# Designing a nanobody against SixA

The target is phosphohistidine phosphatase SixA from Acidithiobacillaceae.

Target sequence: MGRRCNLDLVLIRHAEAEEHSADDSDAGRRLTARGEAQAAVVAGALRHFHLQDAEIWYSPKVRTRQTAAALQAELQASVYRAEEALVTGNLAQLQFAWQEDQSKQVILVGHQPLLGDWIAQLAGIHLPIAKASVTFLRENPCSAQFQFLGHFRPELFAAANSSEKNP

Starting nanobody sequence: QVQLVESGGGLVQPRGSLRLSCAASGFTVSEFLMSWYRQAPGKEREMVSTIFSALGSINYSDSVKGRFTISRDNAKNTVYLHMNSLKPEDTAVYYCNAVIDYYTPWGQGTQVTVSS

The predicted pose of the binder on its target:
Amino acid sequence: MGRRCNLDLVLIRHAEAEEHSADDSDAGRRLTARGEAQAAVVAGALRHFHLQDAEIWYSPKVRTRQTAAALQAELQASVYRAEEALVTGNLAQLQFAWQEDQSKQVILVGHQPLLGDWIAQLAGIHLPIAKASVTFLRENPCSAQFQFLGHFRPELFAAANSSEKNP
Amino acid sequence: QVQLVESGGGLVQPRGSLRLSCAASGFTVSEFLMSWYRQAPGKEREMVSTIFSALGSINYSDSVKGRFTISRDNAKNTVYLHMNSLKPEDTAVYYCNAVIDYYTPWGQGTQVTVSS
């Protein structure tokens, strides 16, 4: 019996977005200026996390697309695509896809409450998931369960970057 | 049909200035993250500057911060890189890039050469 691929899963909630879009749709809500700054800070920080094999899968809504674009600019992932399952909540579809692709590292850019629900389902951890926060999970090769590795809020990254910028 | 066309490269003296242009067609530059990258001979391609889609938030690499300015003209659907205080180490092919949903198009590049 071959061992399953040991997937690293990174779950990111979109950064701060407008309360209303110009066309009054939820799907069209854009990042605020603060949201753009949060996305840039998170993307810059993730460059240091050894994510060279990462795939970026994002919800097709504008705010998640914009958050994912910041990640792509820093990471230049070979796989960068929209996944409707990040809107519909179809975790089984995502699991099938990364198993079929034998993905090593997958970054999901999505929404609450789905991300929180999935973290609880996969790793048994219940967390408040702030906008632009990052959660790291690692798949156990002997089971379908995931180990919780860490959760990071954007404020931590912003404080670190300010220290670097103010020499 | 998505296309990015860089222009404005050339030979320039140290401490000189140059403006690169990236004319886009097939999409609206203000809706997507736009970037400049450069590749010097024998080096990996590196990010120079980005301009974000929503409110135009801007980032620069440390090597160009304070000398280069990225800007966007939405009416002309064009992104610019204004380069000041040029150094020989800025010699490279400069590429424009956009991050679009399923597709990350690149331009053909424009050569910038800074000589003494």
């Amino acid at each position: 019996m071959g061992r399953r691929c040991n997937l690293d899963l990174v779950l990111i909630r979109h950064a701060e977005a407008e309360e209303h879009s110009a066309d009054d749709s939820d799907a069209g809500r854009r990042l605020t200026a603060r949201g753009e700054a949060q996305a840039a800070v998170v993307a810059g920080a993730l460059r240091h996390f050894h994510l060279q094999d990462a795939e970026i899968w994002y919800s097709p809504k504008v705010r998640t697309r914009q958050t994912a674009a910041a990640l792509q600019a820093e990471l230049q992932a070979s796989v960068y695509r929209a996944e409707e399952a990040l809107v519909t909540g179809n975790l089984a579809q995502l699991q099938f896809a990364w198993q079929e692709d034998q993905s090593k590292q997958v970054i999901l850019v999505g929404h609450q409450p789905l991300l929180g629900d999935w973290i609880a389902q996969l790793a048994g951890i219940h967390l408040p998931i702030a906008k632009a926060s990052v959660t790291f999970l690692r798949e156990n090769p002997c089971s379908a369960q995931f180990q919780f590795l860490g959760h990071f809020r954007p404020e931590l990254f912003a404080a670190a970057n300010s220290s670097e910028k103010n020499p | 049909q998505v296309q990015l066309v860089e222009s404005g490269g050339g030979l320039v003296q140290p401490r000189g200035s140059l403006r690169l242009s990236c004319a886009a067609s097939g999409f609206t530059v203000s809706e997507f993250l736009m970037s400049w990258y450069r590749q010097a001979p024998g080096k990996e391609r590196e990010m120079v500057s980005t301009i974000f889609s929503a409110l135009g938030s801007i980032n620069y690499s440390d090597s160009v911060k304070g000398r280069f300015t990225i800007s966007r003209d939405n009416a002309k659907n064009t992104v610019y890189l204004h380069m000041n205080s040029l150094k020989p180490e800025d010699t490279a092919v400069y590429y424009c890039n956009a991050v679009i949903d399923y597709y990350t198009p690149w331009g053909q590049g424009t050569q910038v050469t800074v000589s003494s």

Nothing here is measured: all structures and outcomes are computed predictions.

## Design 1

Do L33S and M34T in CDR1 weaken or strengthen the binder's grip on the target?

Prediction: They strengthen it greatly, and this design becomes the current lead. The starting nanobody has no reliable placement on SixA, whereas this one settles into position. Binder Ser33 only grazes target Ala73 and binder Thr34 makes no lasting contact, so the contacts do not explain the gain.

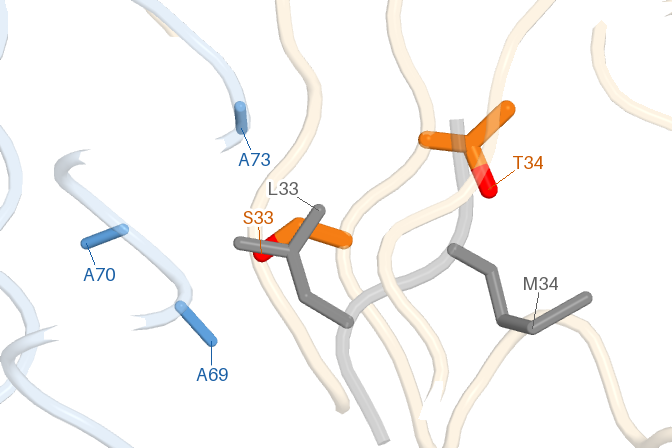
L33S and M34T near target Ala69, Ala70 and Ala73, with old side chains gray, new ones orange and target residues blue. In every panel, a dashed line is a polar contact in that particular model; the text goes by what most predictions agree on, which may be fewer bonds.

## Design 2

Do S53G and G56D in CDR2 push affinity up or down?

Prediction: Far down. In the current lead, binder Ser53 and Gly56 hydrogen-bond to target Glu36 through their backbones, and the serine side chain joins in. The variant cannot be placed reliably. Removing the hydroxyl and bringing a negative charge near the glutamate may both unsettle this loop.

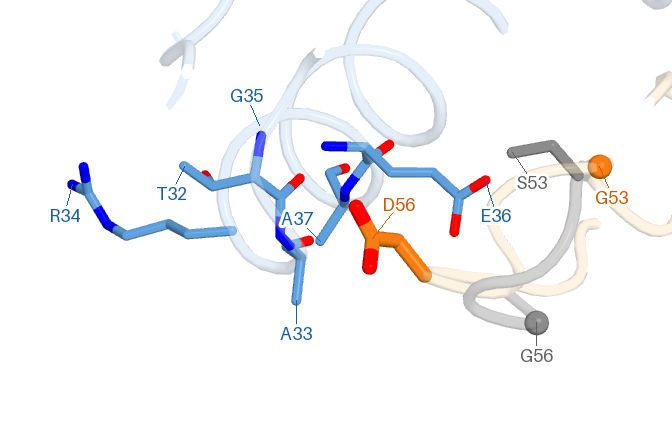
S53G and G56D overlaid on the current lead's pose, beside target Thr32 through Ala37.

## Design 3

I can only afford variants that improve binding. Does S35M with V99Q qualify?

Prediction: It doesn't; binding falls sharply. Binder Ser35 in CDR1 hydrogen-bonds to the backbone of target Ala73, while Val99 in CDR3 rests against target Ala69, Gln72, Ala73 and Tyr80. With the mutations, no dependable binding mode emerges. Methionine cannot donate that hydrogen bond, and polar glutamine probably suits the largely nonpolar patch less well than valine.

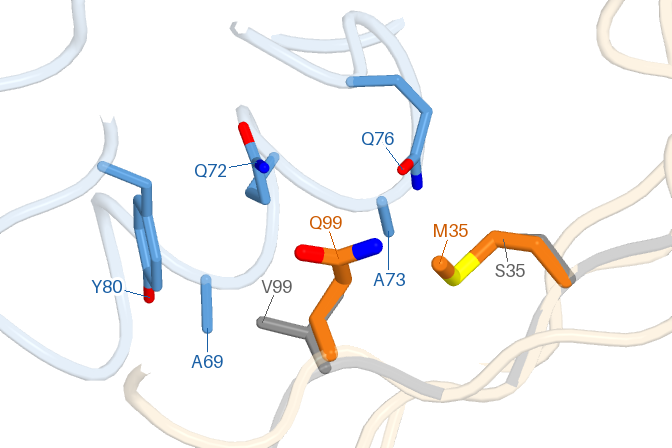
S35M and V99Q overlaid on the current lead's pose, with target Ala69, Gln72, Ala73, Gln76 and Tyr80.

## Design 4

Is it true that F52Y and D101M would leave binding unaffected?

Prediction: No, binding would drop steeply. Binder Phe52 in CDR2 lies against target Glu36, Ala40, Ala70 and Glu74, and Asp101 in CDR3 forms a salt bridge with target Arg65. The variant's position is uncertain. Methionine cannot keep the charge pairing, a plausible cost, though the tyrosine's added hydroxyl may also matter.

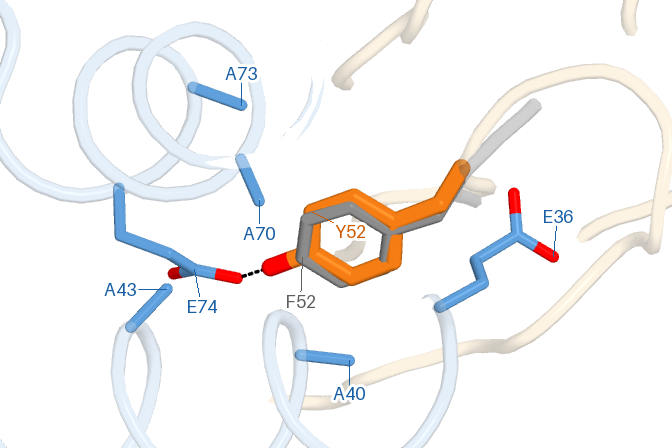
F52Y among target Glu36, Ala40, Ala70 and Glu74.

## Design 5

Should I expect T50Y and N59V in CDR2 to boost binding?

Prediction: No, expect a large decline. Binder Thr50 and Asn59 both hydrogen-bond to target Glu74, and the asparagine also bonds to the backbone of target Ala40. The variant docks differently, with its Tyr50 against target Ala69 and Ala73 and its Val59 just brushing target Ala73 and Glu74. The lost polar contacts seem to help orient the nanobody.

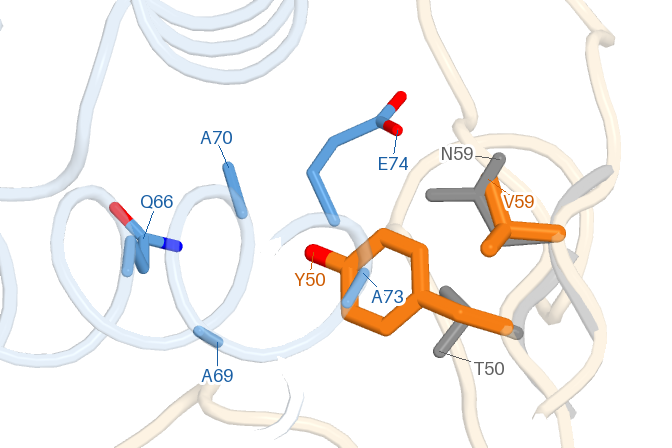
T50Y and N59V near target Ala69, Ala73 and Glu74, with the old binder overlaid on the new pose.

## Design 6

True or false: T50V with Y102F would boost affinity.

Prediction: False; affinity goes far down. Binder Thr50 hydrogen-bonds to target Glu74, while Tyr102 in CDR3 only skims target Tyr58 and Tyr80. Both mutations remove a hydroxyl, and the variant finds no convincing fit. Valine is close to threonine in shape, so the missing bond to the glutamate is a likely cause, although neither mutation is tested alone.

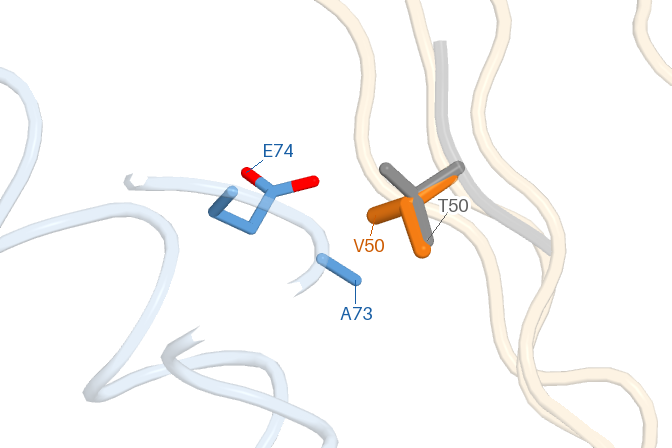
T50V overlaid on the current lead's pose, beside target Ala73 and Glu74.

## Design 7

Do S33I and I100L weaken or strengthen the binder's grip?

Prediction: They strengthen it greatly, making this the current lead. Where binder Ser33 only grazes target Ala73, Ile33 nestles against target Ala69, Ala70 and Ala73. These helical alanines offer a nonpolar surface that isoleucine probably covers better. In CDR3, Ile100 has no persistent contact and Leu100 just reaches target Tyr80. The gain comes despite binder Asn59 losing its hydrogen bond to target Glu74.

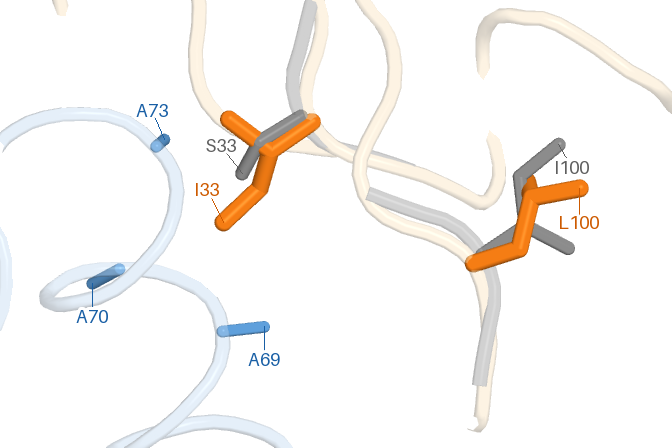
S33I and I100L, shown with target Ala69, Ala70 and Ala73.

## Design 8

Do S57I and T104S move affinity up or down?

Prediction: Down. Binder Ser57 in CDR2 lightly touches target Glu36, Ala37, Ala40 and Lys165, whereas Ile57 presses on Ala37. In CDR3, Thr104 sits against target Gln72, but Ser104 merely skims target Gln76. Binder Met47 also loses its contact with target Glu74. The packing given up may outweigh what isoleucine adds.

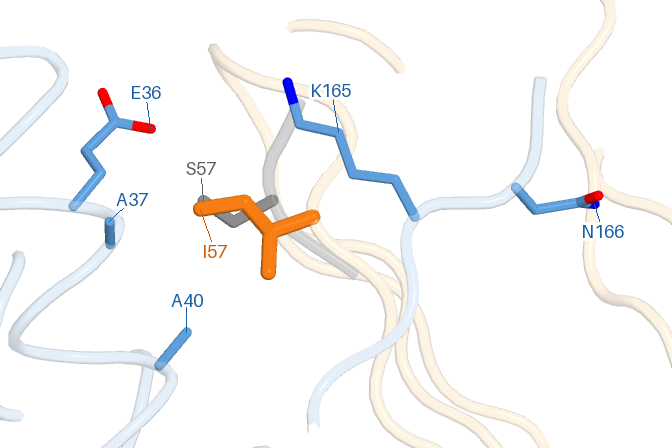
S57I near target Glu36, Ala37, Ala40 and Lys165.

## Design 9

My budget covers only tighter binders. Does S57I with Y103K qualify?

Prediction: It doesn't; binding goes down. Binder Ile57 replaces serine's light contacts with closer packing against target Glu36 and Ala37, while binder Asn59 stops resting on target Glu74. Neither Tyr103 nor Lys103 in CDR3 steadily meets the target. A second decline with S57I suggests that isoleucine fits poorly here, though each case includes another mutation.

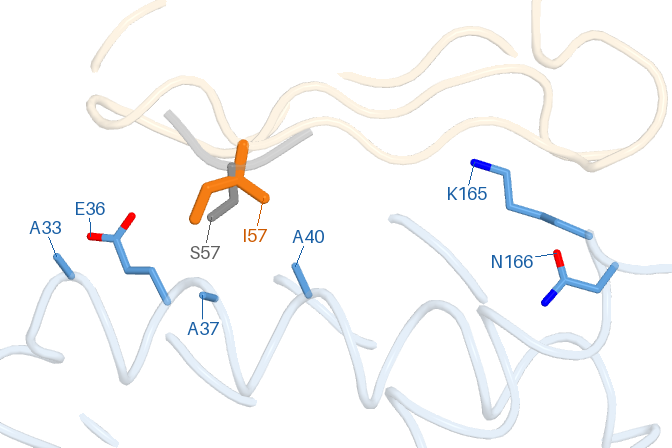
S57I with target Ala33, Glu36, Ala37 and Ala40.

## Design 10

Would F52R and Y102I leave binding unaffected?

Prediction: No, binding would fall heavily. The variant has no trustworthy placement. Binder Phe52 covers a patch that includes target Ala40 and Ala70, and flexible, charged arginine is probably a poor substitute for its ring, even with target Glu36 and Glu74 nearby. Binder Tyr102 has only glancing contact with target Tyr58 and Tyr80, but its replacement may contribute.

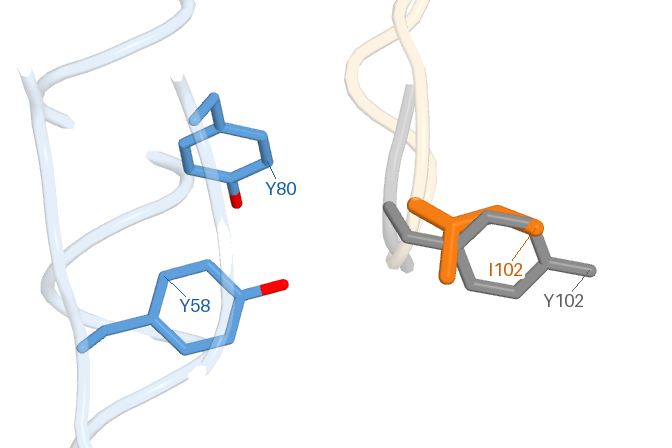
Y102I overlaid on the current lead's pose, beside target Tyr58 and Tyr80.

## Design 11

Should I expect L55G and L100I to boost binding?

Prediction: Yes, a boost is likely, and this becomes the current lead. Binder Leu55 in CDR2 leans on target Ala33 and Glu36, whereas Gly55 hydrogen-bonds to that glutamate through its backbone. Glycine's flexibility may let the loop turn an amide toward the carboxylate. L100I restores the original isoleucine and gives up a faint contact with target Tyr80, while binder Met47 loses its packing against target Glu74. The two mutations' contributions cannot be separated.

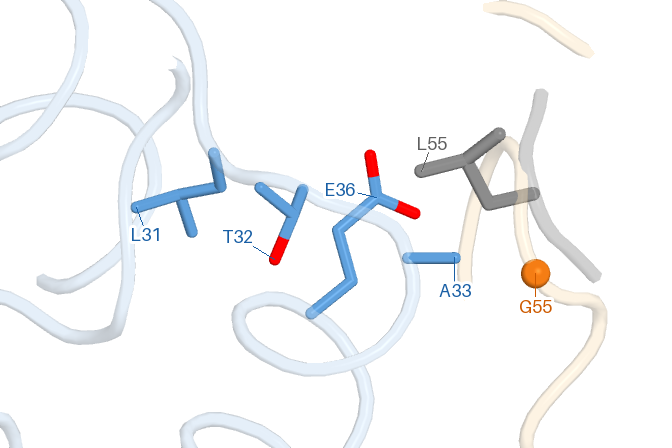
L55G near target Leu31, Thr32, Ala33 and Glu36.

## Design 12

True or false: A54D with S57F in CDR2 would raise affinity.

Prediction: False; affinity drops sharply. The backbone of binder Ala54 hydrogen-bonds to target Glu36, but Asp54 instead puts a negative charge against it, which probably repels. Binder Phe57 lies on target Ala37, Ala40 and Val41, where serine only brushes the alanines, yet this does not rescue the design. Binder Ser35 also loses its bond to the backbone of target Ala73.

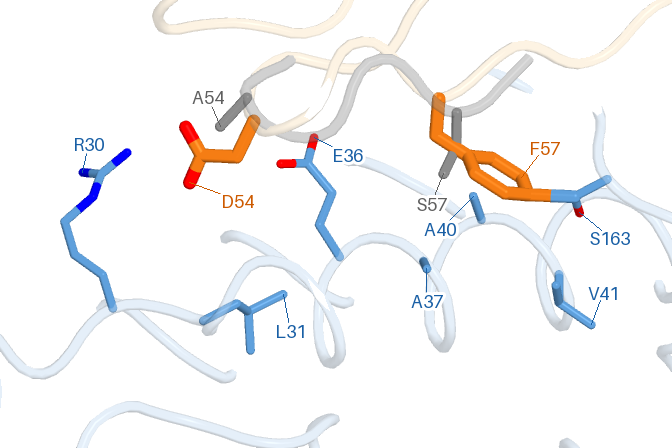
A54D and S57F with target Glu36, Ala37, Ala40 and Val41.

## Design 13

Do I33F and F52Y loosen or tighten the binder's grip?

Prediction: They loosen it. Binder Phe33 keeps isoleucine's contacts with target Ala69 and Ala70 but trades Ala73 for Glu36. Binder Tyr52 stays on target Ala40 and Ala70, reaches Glu36, and hydrogen-bonds to Glu74 instead of packing against it. Two enlarged side chains sharing this surface may fit less comfortably, despite the new bond.

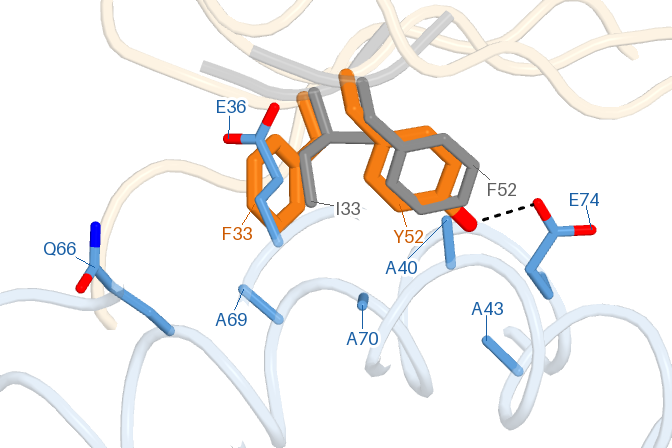
I33F and F52Y among target Glu36, Ala40, Ala69, Ala70 and Glu74.

## Design 14

Do S35N and N97R push affinity up or down?

Prediction: Far down. Binder Asn35 keeps serine's hydrogen bond to the backbone of target Ala73 and also presses against that residue. In CDR3, Asn97 bonds to target Gln76, whereas Arg97 bonds to the backbone of target Gln72. Binder Thr104 gains contact with target Tyr80, but binder Ile33 comes off target Ala73. The longer side chains may disturb the close fit along this helix.

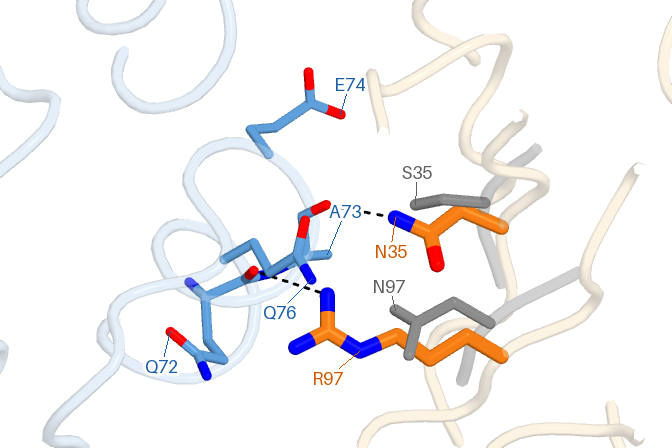
S35N and N97R beside target Gln72, Ala73, Glu74 and Gln76.

## Design 15

I can fund only variants that bind better. Does S57K with N59R qualify?

Prediction: It doesn't; binding declines steeply. Binder Ser57 lightly touches target Ala37 and Ala40, while binder Asn59 hydrogen-bonds to target Glu74 and the Ala40 backbone. The variant has no clear docking position. Positive charges might seem suited to the nearby glutamates, but long arginine probably cannot reproduce asparagine's compact bridge, and lysine may add crowding.

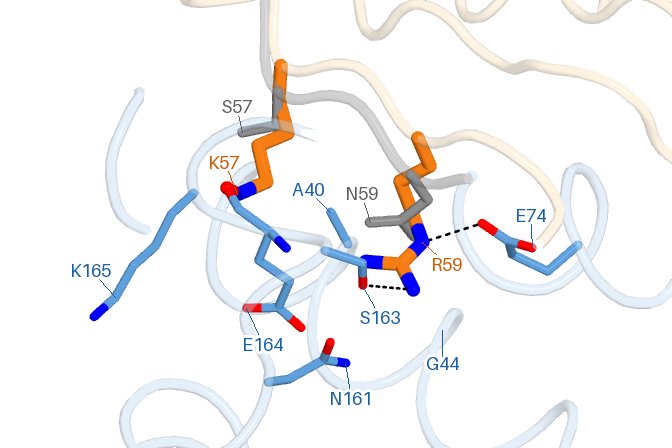
S57K and N59R with target Ala40, Gly44, Glu74 and Lys165.

## What does this target want from a binder?

The best design by prediction is Design 11, which ranks far above the start and differs from it by L33I, M34T and L55G.

Final sequence: QVQLVESGGGLVQPRGSLRLSCAASGFTVSEFITSWYRQAPGKEREMVSTIFSAGGSINYSDSVKGRFTISRDNAKNTVYLHMNSLKPEDTAVYYCNAVIDYYTPWGQGTQVTVSS

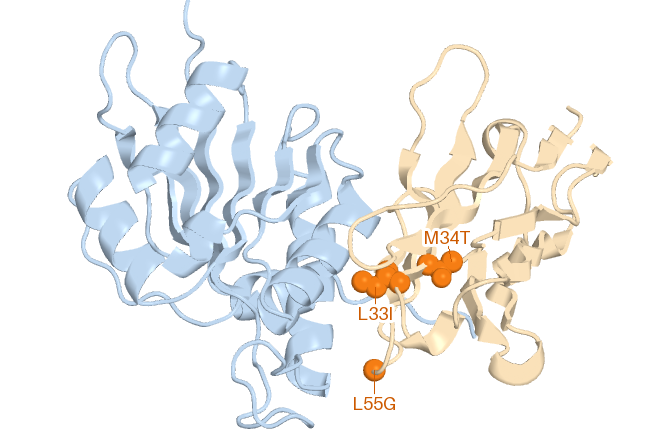
The final complex, with the target pale blue, the binder pale orange and the L33I, M34T and L55G sites as orange spheres.

The predictions favor nonpolar side chains over the target's alanine-rich helices. Binder Ile33, Phe52 and Val99 together cover target Ala40, Ala69, Ala70 and Ala73. Binder Thr34 is carried along without a direct contact.

Around that patch, they favor short polar side chains: binder Thr50 and Asn59 for target Glu74, Ser35 for the backbone of target Ala73, Asn97 for target Gln76, and acidic Asp101 for target Arg65. Small binder residues Ala54 and Gly55 offer their backbones to target Glu36. The binder's framework adds contacts through Tyr37, Met47, Tyr60 and Trp106, which are never varied.

The predictions disfavor designs that put acids near target Glu36, enlarge binder Ser57, replace binder Phe52, or swap the short hydrogen-bonding residues for longer or nonpolar ones. Because the mutations all come in pairs, these preferences for individual positions remain inferences.